Q: A tyrosine sits among leucines and valines on a helical face of the target, an HD domain-containing protein from Roseobacteraceae. A 63-residue minibinder lays two helices against that face.

Target: MTDQTTLQRLTLAYVIAAETHSGQRRKGSDVTPYINHPAEVARLVSEHGTPDEVIAAVLHDTVEDGDVTLGDIRRDFGETVADIVEALTNPPDWEGLSRAEMKDRQAEHMADATLPVKRVKIADQTSNVRDFFRNPGAWDEAAAREYIDGAERVVDACRGTDALLEHLFDHAVAEARKANGLTAPRSGENA

Starting binder: MLSDETKEAYKASVEELARLYKRSKPGSAFEEDLRSAARNLIELFRANGMSDEDAEELESLLE

Predicted complex (target, then binder):
Amino acid sequence: MTDQTTLQRLTLAYVIAAETHSGQRRKGSDVTPYINHPAEVARLVSEHGTPDEVIAAVLHDTVEDGDVTLGDIRRDFGETVADIVEALTNPPDWEGLSRAEMKDRQAEHMADATLPVKRVKIADQTSNVRDFFRNPGAWDEAAAREYIDGAERVVDACRGTDALLEHLFDHAVAEARKANGLTAPRSGENA
Amino acid sequence: MLSDETKEAYKASVEELARLYKRSKPGSAFEEDLRSAARNLIELFRANGMSDEDAEELESLLE
């Protein structure tokens, strides 16, 4: 059930995300607005998630990618939303890690995360992996393999959370691998 | 689930975003990105049970 207060909070979240990500574009596209990513994460989460989880999904990159603080989020959206966004924001001491190292740290962090955090993370990885088949030809094969494999490691740490989201993630991985020529095993017992 | 009250609340949310980008500099990245945010909000409403007819009505507010 969606009430007026929830819709007002959600609208504010979309405004903040649009302001934060203004001028940013999706990976592999110079025309697709970045706002489409957090909005997709929110739609994926909305199937089983609470309003706070949907709002957190909209905002999940605003601290990472912009000038929004966790204090701002706590003030405007409350503790539950702020705690979810905090858990999804990379700690500053991860600066300088390779993508592979970053994914390993994210997977370790997810092992102890709450179900709301895990749900948003699965949806986040699903949206990111979908870029690899939405923009075919934009990706080097090795980079795509590294990214998709890393996303799987992160989502594997979230398994048992939401069967629908996990299925949608697996489908996105299969499509992304197909689009990038990655359907054969890399080290081939079955090549 | 889509009482008249709920439909008016959805409309108010879309109108707020539309008001903001219509006040923005025409053709700016900010106008385009806010317009995209409004379209995405309508898509969230579709995902949560809004009919295509009602969603199309809300989309008309973005013109």

What kind of evidence is there?

A: Every structure and binding effect here is predicted by computer, not measured in a laboratory.

Q: The first round edits the binder with L20->F/E43->D/L44->E. L20 touches target V15, E43 touches target R43, and L44 rests among target L10, Y14, R43 and V54. What happens?

A: Predicted binding is far weaker, and no reliable complex emerges. A charge in the largely nonpolar patch around binder position 44 is a plausible cause, though the edits are not separated.

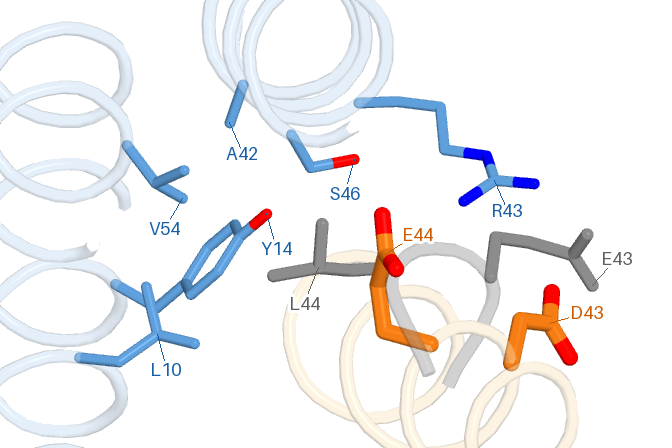
L44->E/E43->D near target L10, Y14 and R43, with old side chains gray, new ones orange and target residues blue. These views use one predicted model apiece and draw its polar contacts as dashes; only those that persist from model to model count as bonds in the text.

Q: What about L34->V/S36->F/L44->S? L34 meets target A18, S36 meets target P33, and L44 covers the target's Y14 patch.

A: It badly underperforms the start in silico, leaving the binder's placement uncertain. Serine probably leaves that patch uncovered, and phenylalanine may crowd the target's proline.

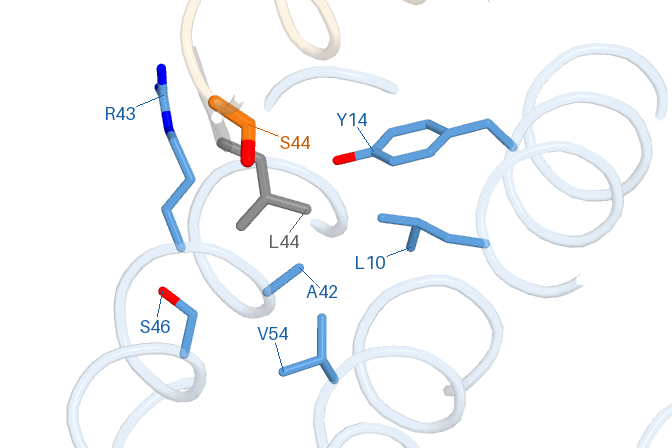
L44->S beside target L10, Y14 and V54.

Q: Next is Y10->D/F45->L. Y10 lies against target T2 and L7, and F45 also touches that L7.

A: The predicted effect is strongly negative, with no dependable binding arrangement. Removing both rings probably strips nonpolar cover from target L7.

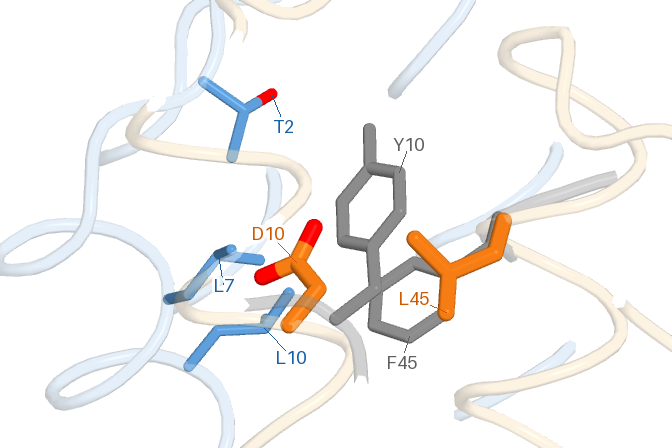
Y10->D/F45->L, overlaid on the earlier pose, near target T2, L7 and L10.

Q: And E8->Q/A29->D/L34->I? E8 has no lasting contact, A29 grazes target S22, G23 and R25, and L34 sits on target A18.

A: This outperforms the start in silico and becomes the best design so far. Binder D29 contacts target G23 and forms a salt bridge with target R25, which may explain the gain, though no edit is isolated. Binder Q8 stays clear, and I34 only brushes target V15 and A18. Binder F30 gains contact with target A18 and a backbone hydrogen bond to target S22.

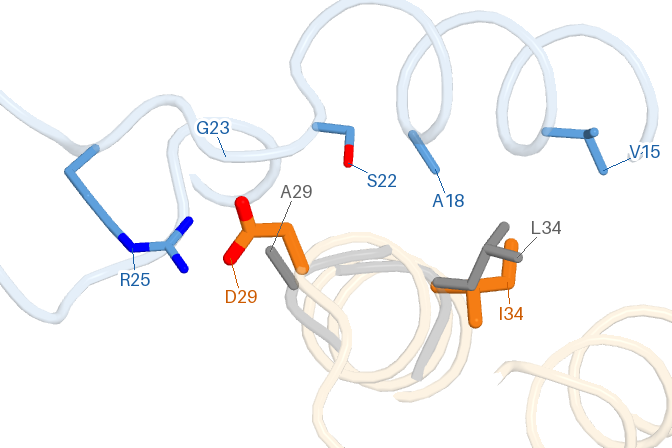
A29->D/L34->I among target V15, A18, G23 and R25.

Q: On that new base, how does A37->P/F45->L fare? A37 sits just within reach of target Y14, A18 and I35, while F45 covers target L7 and L10.

A: It is predicted to destabilize the complex severely, and the docking becomes unreliable. Proline likely disrupts the binder's second helix, and losing the F45 ring may add to the cost.

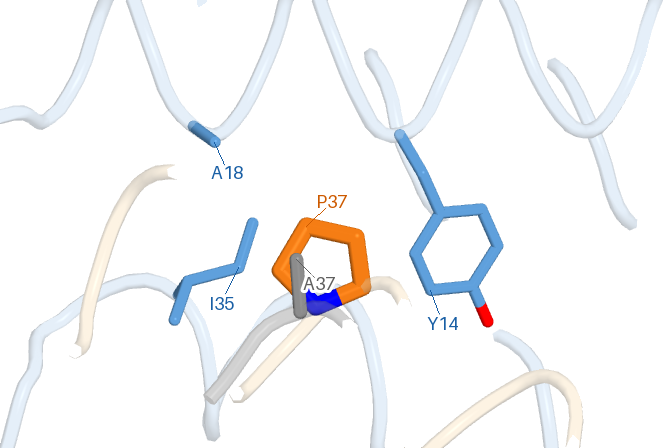
A37->P, overlaid on the earlier pose, near target Y14, A18 and I35.

Q: Consider Y10->W/L17->Q/L41->W. Y10 touches target L7, L17 touches target T11, and L41 lies against target L10 and Y14.

A: Predicted binding is much weaker, with no trustworthy structure. Tryptophan may be too large for binder position 41, while glutamine makes a nonpolar contact polar.

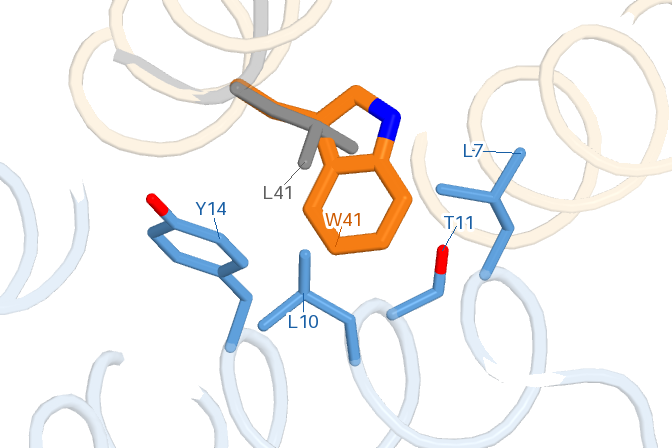
L41->W beside target L10, T11 and Y14.

Q: What of L20->M/L44->Y? L20 contacts target V15, and L44 now contacts target L10, Y14 and R43.

A: The pair underperforms the best design so far in silico. Binder M20 keeps target V15, while Y44 trades target Y14 for S46 and V54. Binder L17 slides from target T11 to V15, and F30 loses target A18. This repacking may be the cost, but either edit could drive it.

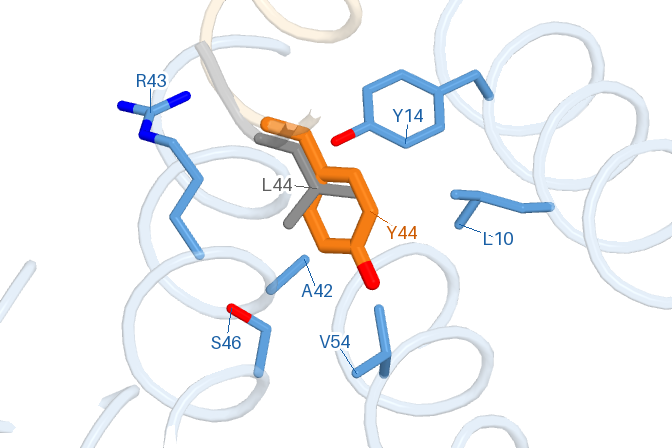
L44->Y among target L10, Y14, S46 and V54.

Q: Then comes A37->M/L44->K. A37 lightly meets target Y14, A18 and I35, and L44 rests on target L10, Y14 and R43.

A: This is predicted to be very harmful, and the binder finds no convincing position. Lysine brings positive charge near target R43, and methionine may not fit the alanine's space.

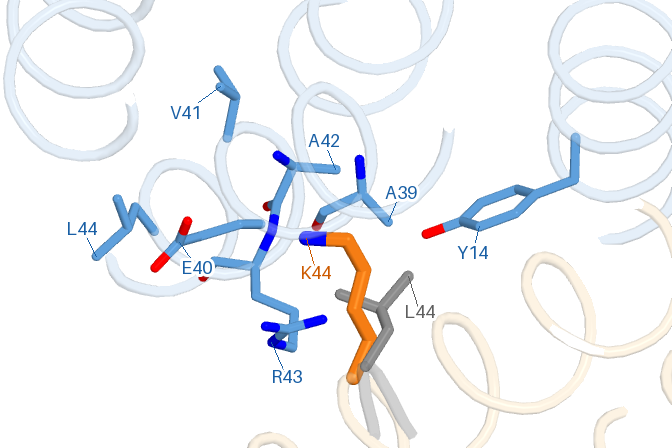
L44->K, overlaid on the earlier pose, near target Y14, A42 and R43.

Q: How about F30->L/E32->D/L41->I? F30 touches target A18, E19 and S22. E32 forms a salt bridge with target R25 and touches target P33, and L41 meets target L10 and Y14.

A: The predicted effect is large and negative, with no clear bound arrangement. Each swap looks mild, but together a lost ring, a shorter acid and a shifted branch may spoil the fit.

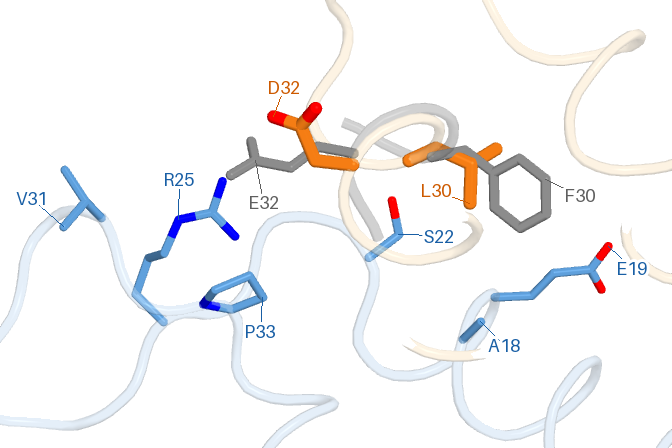
F30->L/E32->D near target A18, E19, R25 and P33.

Q: What follows from E32->I/D33->S? Both acids form salt bridges with target R25. E32 also touches target P33, and D33 hydrogen-bonds to target S22 and the backbone of target G23.

A: Predicted binding is stronger, making this the best design so far. Binder I32 keeps target P33, and S33 nestles against target A18 and S22, hydrogen-bonding to the A18 backbone. Binder I34 settles onto target A18, and D29 gains a backbone hydrogen bond to target S22. All three salt bridges to target R25 vanish, including that of binder D29, so close fit seems to matter more here than charge pairing.

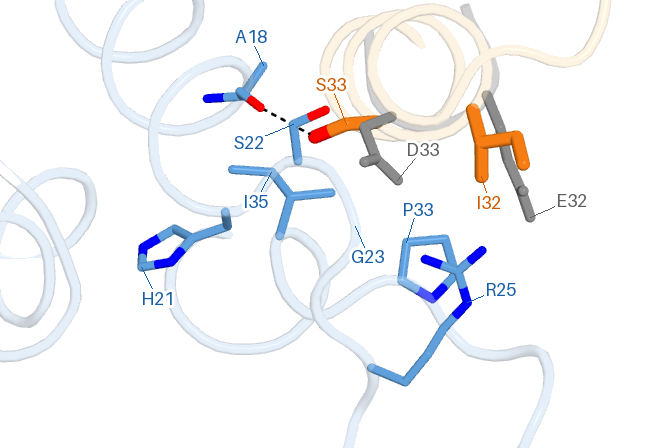
D33->S/E32->I among target A18, S22, R25 and P33.

Q: Building on that, what does E16->H/F45->I do? E16 touches target T11, and F45 touches target L7 and L10.

A: It is predicted to be harmful. Binder H16 retains its contact, but I45 has no stable partner. Binder L44 also loses target Y14, and N48 loses its hydrogen bond to target S46. Isoleucine probably lacks the ring's reach.

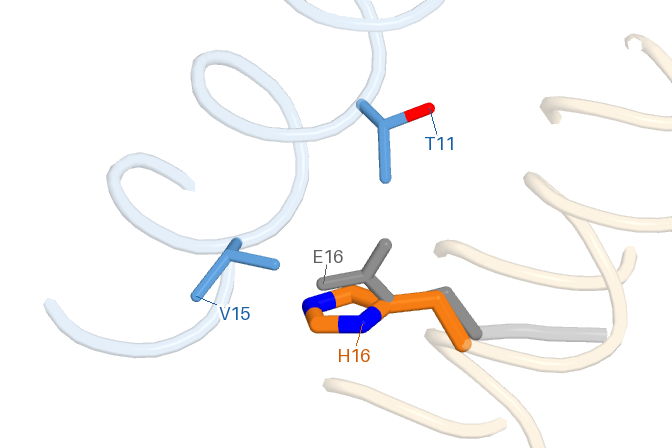
E16->H beside target T11 and V15.

Q: And E43->Q/L44->Y? Both old residues touch target R43, and L44 also meets target L10 and Y14.

A: Predicted binding is about unchanged, and the edits are not kept. Binder Q43 only skims the arginine, while Y44 again swaps target Y14 for S46 and V54. A large ring apparently can stand in for leucine, which casts some suspicion on L20->M in the earlier pairing, although the base design differs.

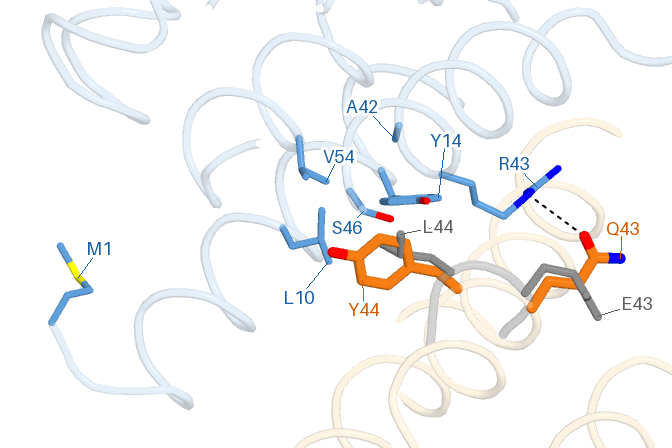
L44->Y/E43->Q near target Y14, R43, S46 and V54.

Q: Next, A37->F/L44->E changes the alanine near target Y14, A18 and I35 and the leucine on target L10, Y14 and R43.

A: It underperforms heavily in silico, yielding no credible complex. Glutamate could pair with target R43, but that probably cannot replace nonpolar packing, and phenylalanine may overfill binder position 37.

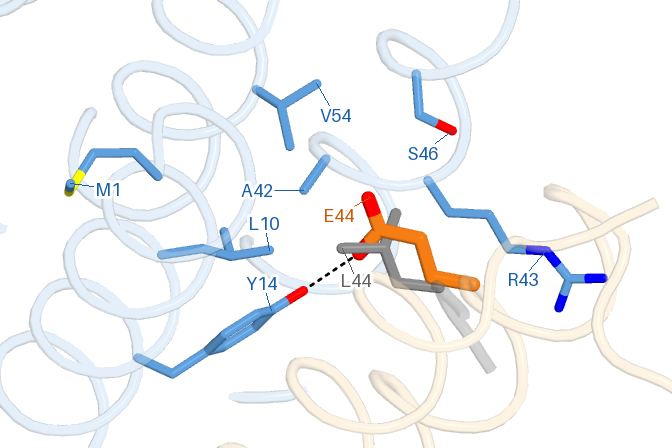
L44->E beside target L10, Y14 and R43.

Q: What about D29->A/N40->G/E43->A? D29 contacts target S22 and G23. N40 hydrogen-bonds to target N36 and R43 and touches target A39, and E43 leans on that R43.

A: Together they are predicted to be harmless, though no improvement, so they are set aside. Binder A29 still touches target S22, while G40 and A43 make only faint contacts. The lost polar interactions seem to add little, perhaps because water competes for them.

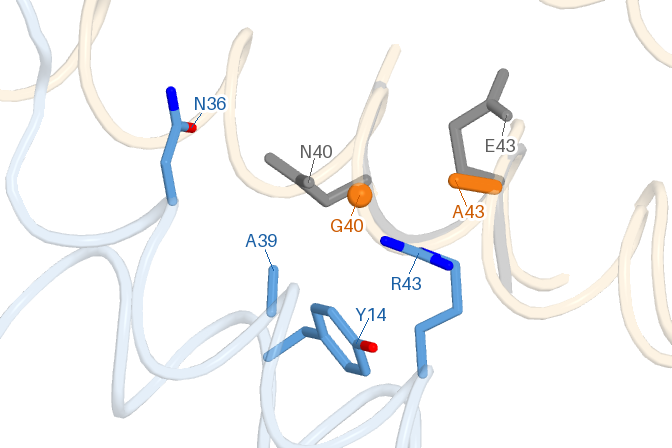
N40->G/E43->A near target N36, A39 and R43.

Q: How does S13->F/I32->V fare? S13 hydrogen-bonds to target T11, and I32 rests on target P33.

A: Predicted binding is far weaker. Binder V32 keeps its contact, and F13 spreads over target L7, Q8 and T11 without the hydrogen bond. Binder E16 loses target T11 and F45 loses target L10, suggesting that the ring wedges its neighbors away.

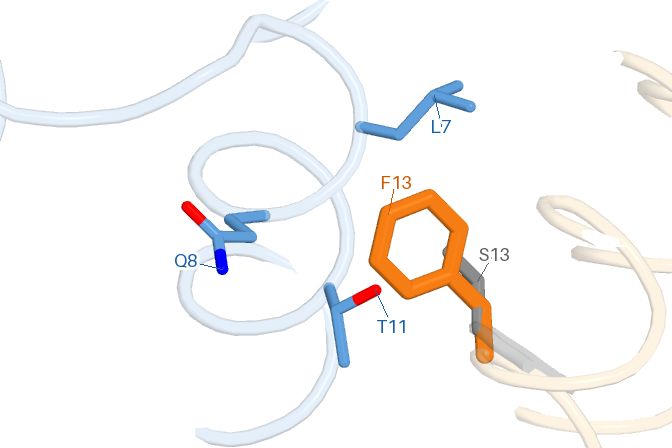
S13->F against target L7, Q8 and T11.

Q: And S36->G/N48->L? S36 touches target P33 and hydrogen-bonds to target N36, while N48 hydrogen-bonds to target S46.

A: The predicted effect is neutral, and the best design so far stands. Binder G36 just grazes target I35, L48 reaches target M1, and Y10 hydrogen-bonds to the backbone of that M1. These new contacts may offset the lost bonds.

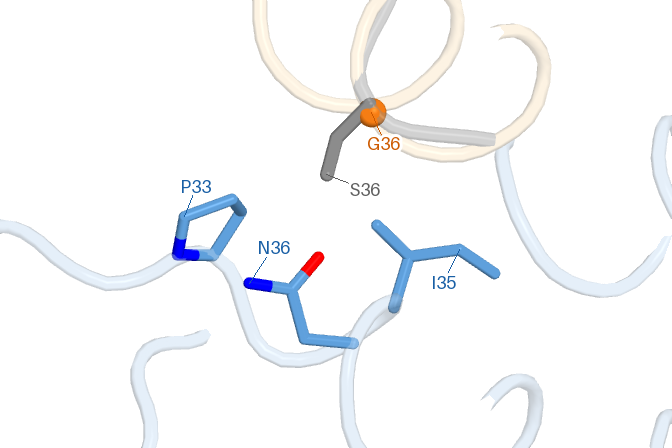
S36->G near target P33, I35 and N36.

Q: What happens with F30->M/A37->I? F30 lies on target E19, with a backbone hydrogen bond to target S22. A37 faintly contacts target Y14, A18 and I35.

A: The pair is predicted to destabilize the complex greatly, and no placement is reliable. The slight contacts of binder A37 may reflect a tight space rather than room to fill, though the lost ring could also be responsible.

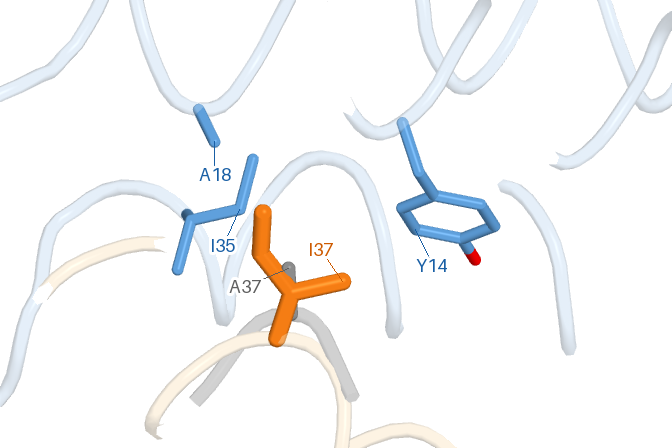
A37->I beside target Y14, A18 and I35.

Q: And D29->A/S33->N? D29 contacts target S22 and G23, and S33 fits against target A18 and S22, bonding to the A18 backbone.

A: Predicted binding is much weaker. Binder A29 keeps target S22, and N33 hydrogen-bonds to the backbone at target A18 and H21. However, binder F30 loses its bond to target S22, I32 loses target P33, and L44 loses target Y14. Since D29->A is tolerated in another combination, the larger asparagine is the likelier cause, perhaps by shifting the helix.

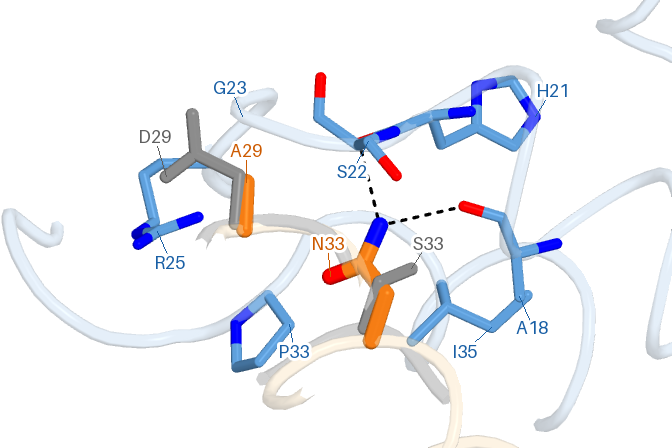
S33->N/D29->A among target A18, H21, S22 and G23.

Q: Which design comes out best overall?

A: The one carrying E8->Q/A29->D/E32->I/D33->S/L34->I. It far outperforms the start in silico, and its interface is predicted with confidence.

Final binder: MLSDETKQAYKASVEELARLYKRSKPGSDFEISIRSAARNLIELFRANGMSDEDAEELESLLE

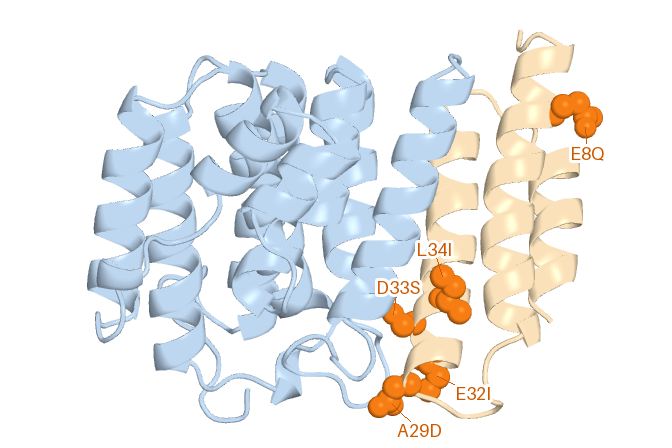
The whole final complex, with the target pale blue, the binder pale orange and side chains that differ from the start as orange spheres.

Q: What does this target want from a binder?

A: The predictions favor nonpolar cover over target L7, L10 and Y14, supplied by binder Y10, L41, L44 and F45. Tyrosine can serve at binder position 44, but every variant with a charge or serine there fares far worse in silico. Near target A18 to P33, they favor binder F30, a nonpolar I32 and a small S33 that bonds to the target's backbone. They also favor keeping binder S13 beside target T11, and A37 as alanine.

Salt bridges to target R25 look dispensable, and binder positions 29, 36, 40, 43 and 48 tolerate some substitutions. The predictions argue against bulk at binder positions 13, 33 and 37, proline in the second helix, and losing the rings at 30 and 45. Every round combines edits, so these preferences for single positions remain inferences.